The target was the NadR/Ttd14 AAA domain-containing protein from Flavobacteriaceae.

Target sequence: MNPKKVVIAGGPGTGKTTIINKLKEREFLCYDEISRQITLQAREDGIEQLFLTEPLLFSEKLLEGRAKQFIDAENESESVVFLDRGLPDVIAYMDYIGDTYPKHFVETCESHNYDAIFILAPWQEIFYK

Starting minibinder sequence: QTRRFLVKDEGGFRVLIEIEEHDGALVVTLYVQAKTNDPEAEERQYELVVEVIEAFVRRLLAQ

The predicted pose of the binder on its target:
Amino acid sequence: MNPKKVVIAGGPGTGKTTIINKLKEREFLCYDEISRQITLQAREDGIEQLFLTEPLLFSEKLLEGRAKQFIDAENESESVVFLDRGLPDVIAYMDYIGDTYPKHFVETCESHNYDAIFILAPWQEIFYK
Amino acid sequence: QTRRFLVKDEGGFRVLIEIEEHDGALVVTLYVQAKTNDPEAEERQYELVVEVIEAFVRRLLAQ
């Protein structure tokens, strides 16, 4: 049986890192967030602020890496795998910064279906819904 | 479709839960208080959030 794939998402100040650490303490398998690894590799390649200067390239690398995490999770022996952000977060990022992106971004999200997505949001956002 | 639930803990601390389904995925939004001046209450908030996540995951696995 394929493991359930569960995304944990949330912005700064929502406690996402703490929640992920607590899930790890409870011995759940949790994949780490990949954006830092991507930006560090880009700096080694001569691009100091990849997410600022090359947002589409950054997002392509995120899309590719998160699609790989999805496939890797399907091959795990555990019944559930938690992922620290997922494919939909790439589109949310591009929408937030106002940049356009190729349609394969949406197609990739639509072809990789998570079983659940938990979004950590601050109380302040309740009043805007 | 969106459904809202209010989950209280001891002492009046709350986690509001919104549940919706999007493209076959269960999407659960957990509204949390970002910071308090009481470290013990902050810790209980995060423990409650994790317990809610585990409860939903147990239900996913039972299907």

All structures and binding effects described here were computed rather than measured and, however plausible, remain predictions.

## Mutant 1

With Glu18Pro, Leu30Asp and Ala34Glu in the binder, computed binding went down sharply. In the third strand, Leu30 had formed backbone hydrogen bonds with target Ile119 and Ala121 and rested against Leu120. Asp30 lost these contacts, suggesting that a carboxylate disrupted strand pairing at a nonpolar site. Pro18, a poor strand former, also gave up a salt bridge to target Lys129. New contacts from Glu34 to target Ile126 and Tyr128 did not compensate.

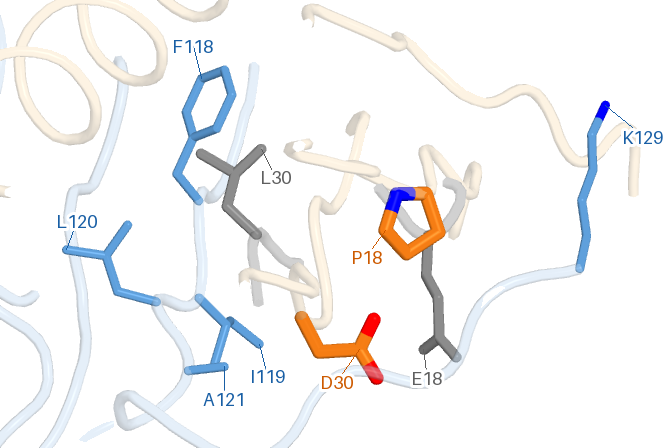
Leu30Asp and Glu18Pro are shown with target Phe118 to Ala121 and Lys129, with old side chains gray, new ones orange and target residues blue. These views use one predicted model apiece and draw its polar contacts as dashes; the text counts only contacts that most of the models share.

## Mutant 2

Leu16Ser and Val27Ala were together disfavored by the calculation. In the binder's second strand, Leu16 had lain against target Trp123 and Ile126, whereas Ser16 made no lasting contact. In the third, Ala27 only grazed target Ile117 and Ile119, which valine had covered. Either loss of nonpolar contact could have been responsible.

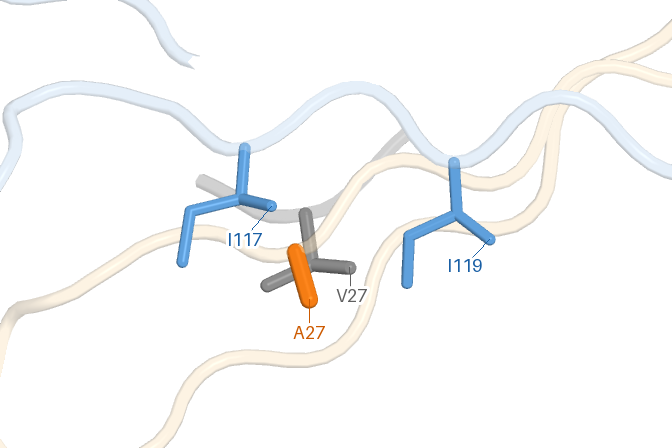
Val27Ala is shown beside target Ile117 and Ile119.

## Mutant 3

Val28Thr with Tyr46Met lowered computed binding. Thr28 kept the strand's backbone bonds to target Ile117 and Ile119 but brought a hydroxyl to the position facing Phe118, plausibly at a desolvation cost. On the binder's helix, Met46 retained tyrosine's contacts with target Thr18, Ile19 and Lys22, losing only Gly15. The two effects were not separated.

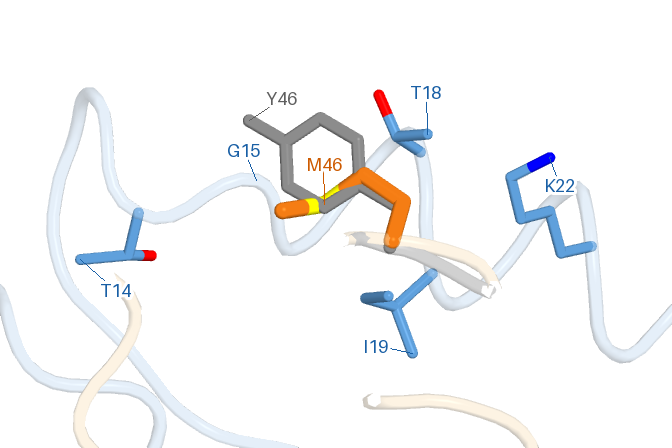
Tyr46Met is shown with target Thr14, Gly15, Thr18, Ile19 and Lys22.

## Mutant 4

The helix substitutions Glu43Gln, Glu47Arg and Leu61Glu left computed binding essentially unchanged, and the starting design remained the incumbent. Gln43 replaced a salt bridge to target Lys22 with a hydrogen bond, while Arg47 forfeited salt bridges to Lys22 and Arg26. Glu61 left target Lys4, hydrogen-bonded to Ser79 and touched Val80. The charge pairs thus appeared dispensable, perhaps because water competed for them.

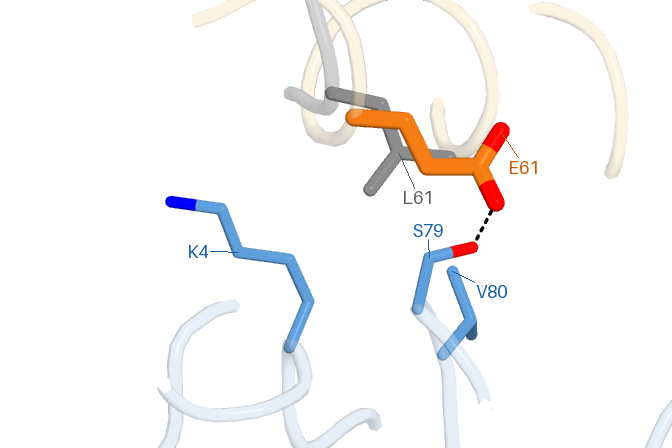
Leu61Glu is shown near target Lys4, Ser79 and Val80.

## Mutant 5

The calculation disfavored the combination of Glu18Ala, Glu43Gln and Ile53Thr. The first two removed salt bridges to target Lys129 and Lys22, although Gln43 had been tolerated in mutant 4. On the binder's helix, Thr53 still met target Phe82 and Phe118, as isoleucine had. A smaller, more polar side chain against these aromatic rings was a plausible cause of the decline.

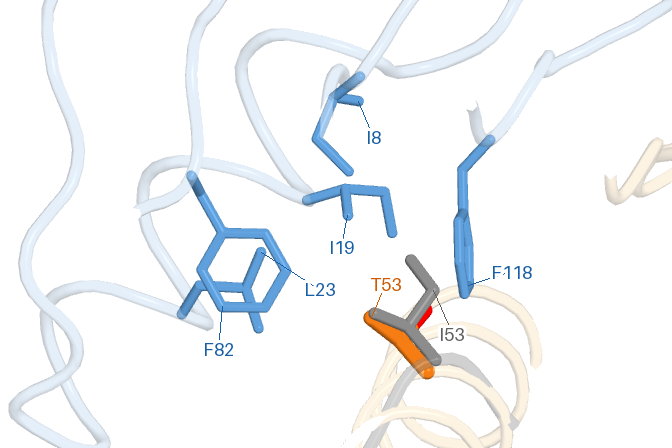
Ile53Thr is shown among target Ile8, Ile19, Leu23, Phe82 and Phe118.

## Mutant 6

Leu26Phe, Gln33Arg and Leu60Lys made little difference to computed binding. Phe26 preserved the strand's backbone bonds to target Asp115 and Ile117 and its contact with Ala116. Arg33 lay against target Trp123 as glutamine had, and Lys60 gave up only marginal helix contacts. The salt bridge from binder Glu18 to target Lys129 also disappeared, arguing that its loss alone did not explain the earlier declines.

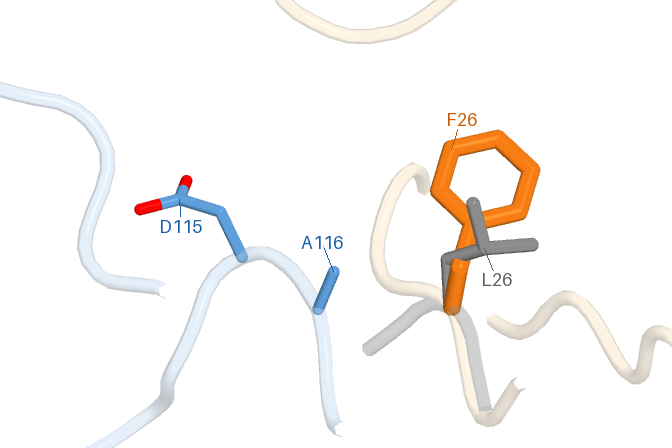
Leu26Phe is shown next to target Asp115 and Ala116.

## Mutant 7

Computed binding went down with Glu18Ser, Glu54Tyr and Leu60Ala. On the binder's helix, Glu54 had touched target Phe28 and formed a salt bridge with Arg26. Tyr54 kept only the Phe28 contact, so its rigid ring may have fitted the site poorly. Ser18 lost the link to target Lys129, and Ala60 shortened a side chain that had been only loosely engaged.

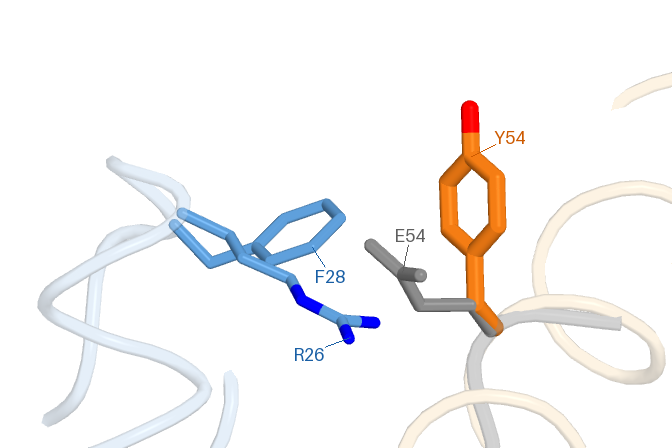
Glu54Tyr is shown with target Arg26 and Phe28.

## Mutant 8

A mutant carrying Val32Leu and Val57Trp was disfavored by the calculation. Leu32 maintained the third strand's backbone bonds to target Ala121 and Trp123, but its side chain met Leu120 in place of Thr14. On the helix, Trp57 kept target Val80 and exchanged Phe82 for Lys4. Both enlargements shifted existing contacts, suggesting that one or both sites preferred the compact valine.

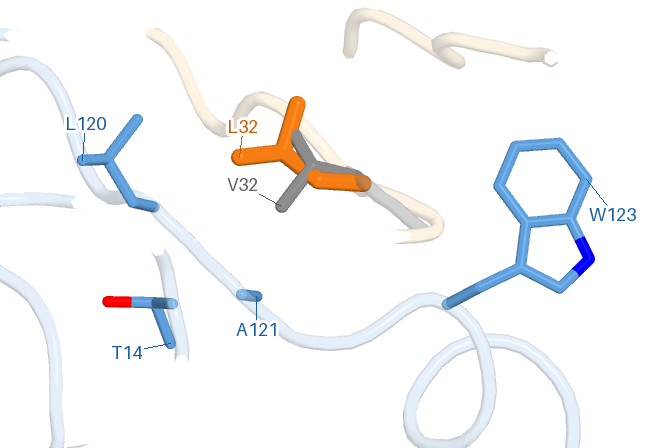
Val32Leu is shown with target Thr14, Leu120, Ala121 and Trp123.

## Mutant 9

Asp23Asn with Leu26Met was neither favored nor disfavored by the calculation. In a binder loop, Asn23 brushed target Asn113, where aspartate had made no persistent contact. Met26 reproduced leucine's interactions with target Asp115, Ala116 and Ile117. Together with mutant 6, this suggested that position 26 acted largely through its backbone and accepted varied nonpolar side chains.

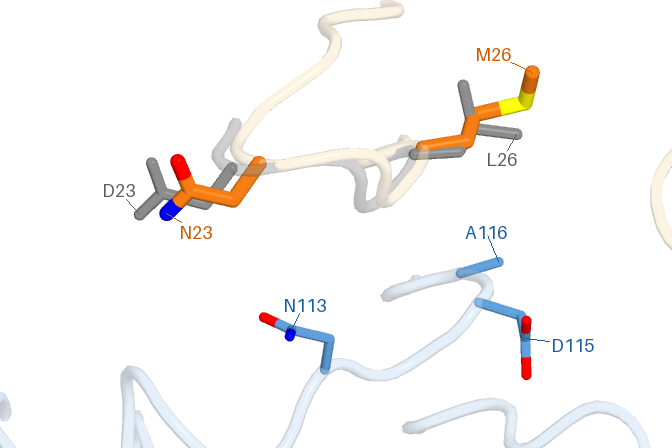
Leu26Met and Asp23Asn are shown near target Asn113, Asp115 and Ala116.

## Mutant 10

With Leu6Ile, Ala25Thr and Glu54Leu, computed binding went up, and this mutant became the incumbent. At the start of the third strand, Ala25 had scarcely reached the target. Thr25 hydrogen-bonded to the backbone of target Tyr114 and nestled against that residue, Ala116 and Ile117.

Leu54 gave up the salt bridge to target Arg26 but stayed against Arg26 and Phe28 and added Leu23, while binder Glu51 took over the charge pairing. Ile6, in the first strand, remained clear of the target. The gain plausibly came from position 25, position 54 or both.

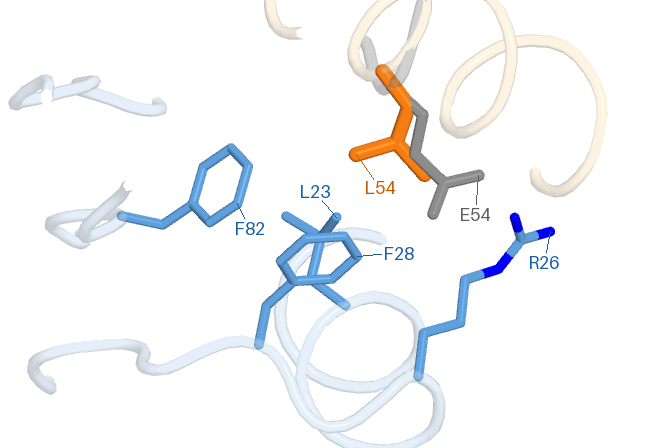
Glu54Leu is shown with target Leu23, Arg26, Phe28 and Phe82.

## Mutant 11

Adding Arg14Leu and Glu51Leu to the new incumbent barely moved computed binding. In the second strand, Leu14 rested on target Trp123 as arginine had, suggesting that this contact needed no charge. On the helix, Leu51 abandoned the recently formed salt bridge to target Arg26 with no evident net penalty.

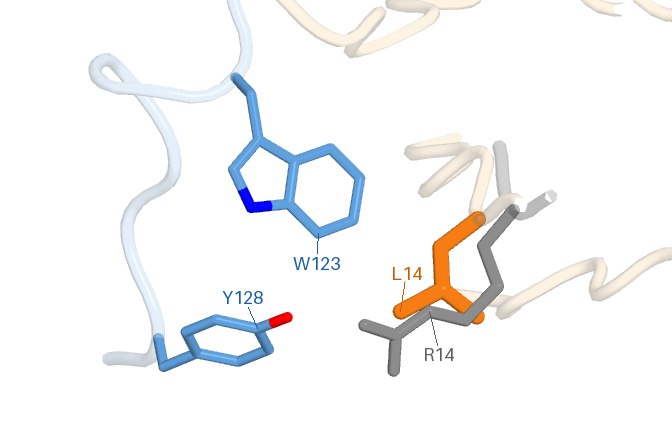
Arg14Leu is shown beside target Trp123 and Tyr128.

## Mutant 12

Gln33Glu, Ala34Val and Glu51Arg gave about the same computed binding as the incumbent. At the end of the third strand, Glu33 met target Trp123 more lightly than glutamine had, and Val34, like alanine, only skimmed Gly13. Arg51 lost the pairing with target Arg26, again suggesting that this salt bridge contributed little.

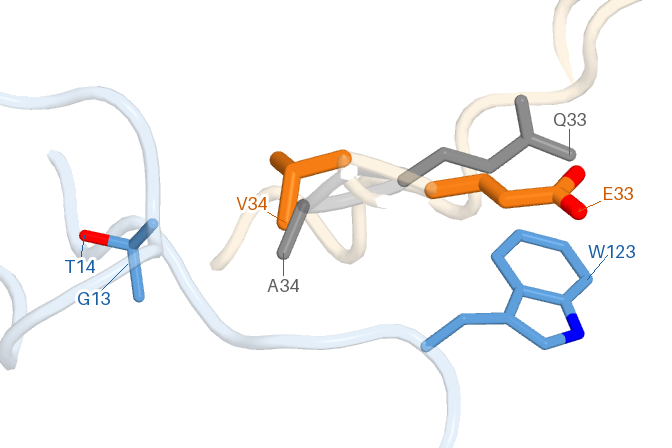
Gln33Glu and Ala34Val are shown with target Gly13, Thr14 and Trp123.

## Mutant 13

The calculation was indifferent to the combination of Arg14Glu, Glu43Ala and Tyr46Leu. Glu14 stayed against target Trp123 despite the charge reversal, and Ala43 shed the salt bridge to Lys22. Leu46 also lost target Lys22 but still covered Gly15, Thr18 and Ile19. An aromatic ring therefore seemed unnecessary at this helix position.

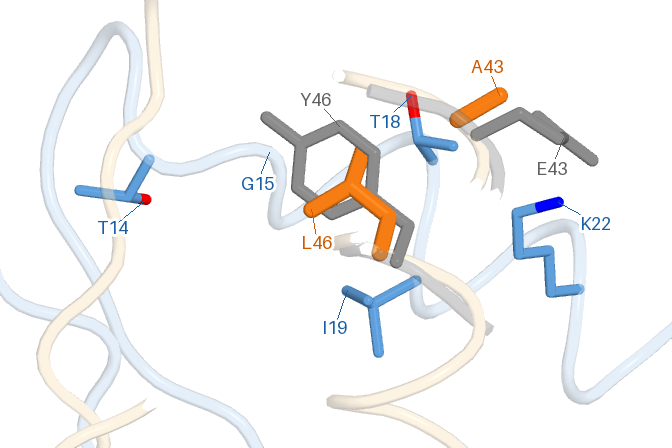
Tyr46Leu and Glu43Ala are shown with target Thr14, Gly15, Thr18, Ile19 and Lys22.

## Mutant 14

Computed binding held roughly level with Gln33Gly, Tyr46Asn and Val50Leu. Gly33 largely withdrew from target Trp123, and Asn46 retained only Thr18 of tyrosine's target partners. One helical turn away, Leu50 kept target Ile19, Lys22 and Arg26 and added Leu23, possibly offsetting those losses. This tolerance at position 46 made Val28Thr the likelier cause of the decline in mutant 3.

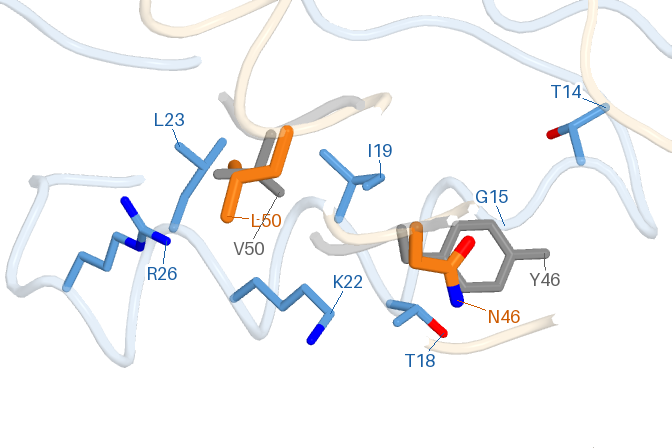
Val50Leu and Tyr46Asn are shown with target Thr14, Gly15, Thr18, Ile19, Lys22, Leu23 and Arg26.

## Mutant 15

Val28Glu with Leu54Phe was strongly disfavored by the calculation. Glu28 preserved the backbone bonds to target Ile117 and Ile119 but set a carboxylate against Phe118, probably a harsher version of the mismatch inferred for Thr28. Phe54 lost target Leu23 and Arg26 and touched only Phe28, as Tyr54 had. Both substitutions thus resembled ones in earlier disfavored mutants, and either could have contributed.

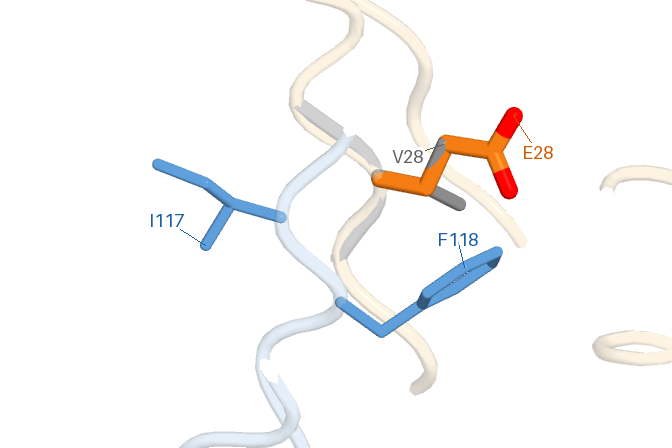
Val28Glu is shown next to target Ile117 and Phe118.

## Mutant 16

Leu16Ala with Gln33Glu was favored by the calculation and replaced the incumbent. Ala16 kept leucine's contact with target Trp123 and gained Phe127, while Glu33 remained against Trp123. Nearby, binder Tyr31 gained target Gln124, and binder Leu30 gained Phe118.

Because Gln33Glu had been part of a neutral mutant, Ala16 was the likelier contributor, though it was never tested alone. Its methyl group may have let the target's aromatic loop settle closer. Ser16 in mutant 2 had been similarly small, but it was polar and came with Val27Ala.

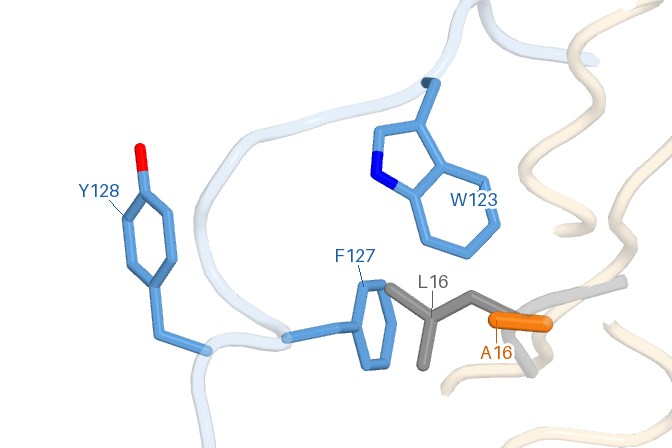
Leu16Ala is shown with target Trp123, Phe127 and Tyr128.

## Mutant 17

Thr25Arg, Val50Trp and Val57Asp sent computed binding steeply down. Arg25 exchanged threonine's contacts with target Tyr114, Ala116 and Ile117 for a hydrogen bond to Asn113. Trp50 gained target Leu23 but lost Ile19, and neighboring binder Leu54 lost Leu23 and Arg26, consistent with crowding. Asp57 lost target Val80 and placed a charge against Phe82. Any of these changes could have been costly.

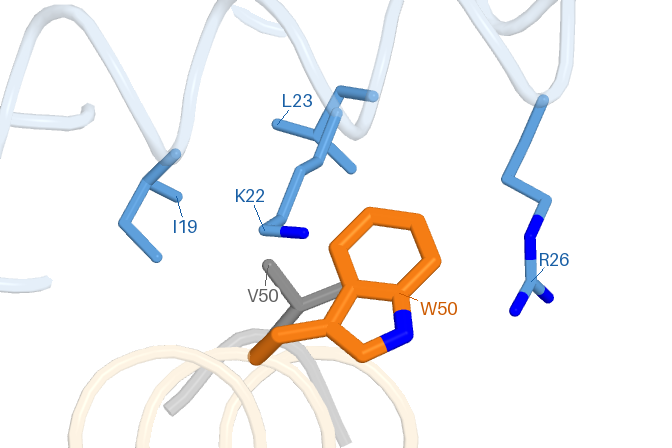
Val50Trp is shown with target Ile19, Lys22, Leu23 and Arg26.

## Final design and target preferences

Mutant 16 was the best design overall, with a confidently predicted interface and computed binding far above that of the starting design. It carried Leu6Ile, Ala25Thr and Glu54Leu from mutant 10, together with Leu16Ala and Gln33Glu.

Final sequence: QTRRFIVKDEGGFRVAIEIEEHDGTLVVTLYVEAKTNDPEAEERQYELVVEVILAFVRRLLAQ

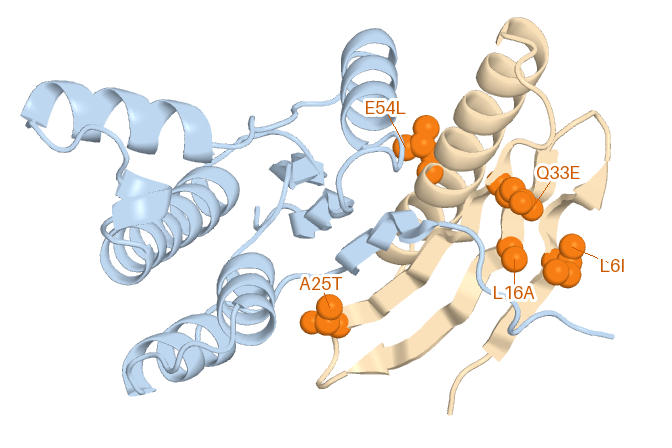
The final complex is shown with the target pale blue, the binder pale orange and side chains that differ from the start as orange spheres.

Because substitutions were always combined, preferences at single positions remained inferences. The predictions favored a binder strand paired with target Asp115 to Trp123 through the backbones of positions 26, 28, 30 and 32. Nonpolar Val28 and Leu30 suited the surface at target Phe118 and Leu120, and valine was retained at 32. Thr25 added a hydrogen bond and close contact at the strand's start. Small, nonpolar Ala16 suited target Trp123 and Phe127, which binder Ile6 and Tyr31 also touched in the final model.

On the binder's helix, the predictions favored aliphatic side chains of moderate size: valine or leucine at 50 against target Ile19, isoleucine at 53 against Phe118, leucine at 54 against Leu23, Arg26 and Phe28, and valine at 57 against Val80 and Phe82. Binder positions 14, 26, 33, 43, 46 and 51 tolerated varied side chains, and the individual salt bridges appeared expendable. The features to avoid, as judged from the disfavored mutants, were polar or charged groups at 28, 30, 53 and 57, and bulky aromatic rings at 50, 54 and 57.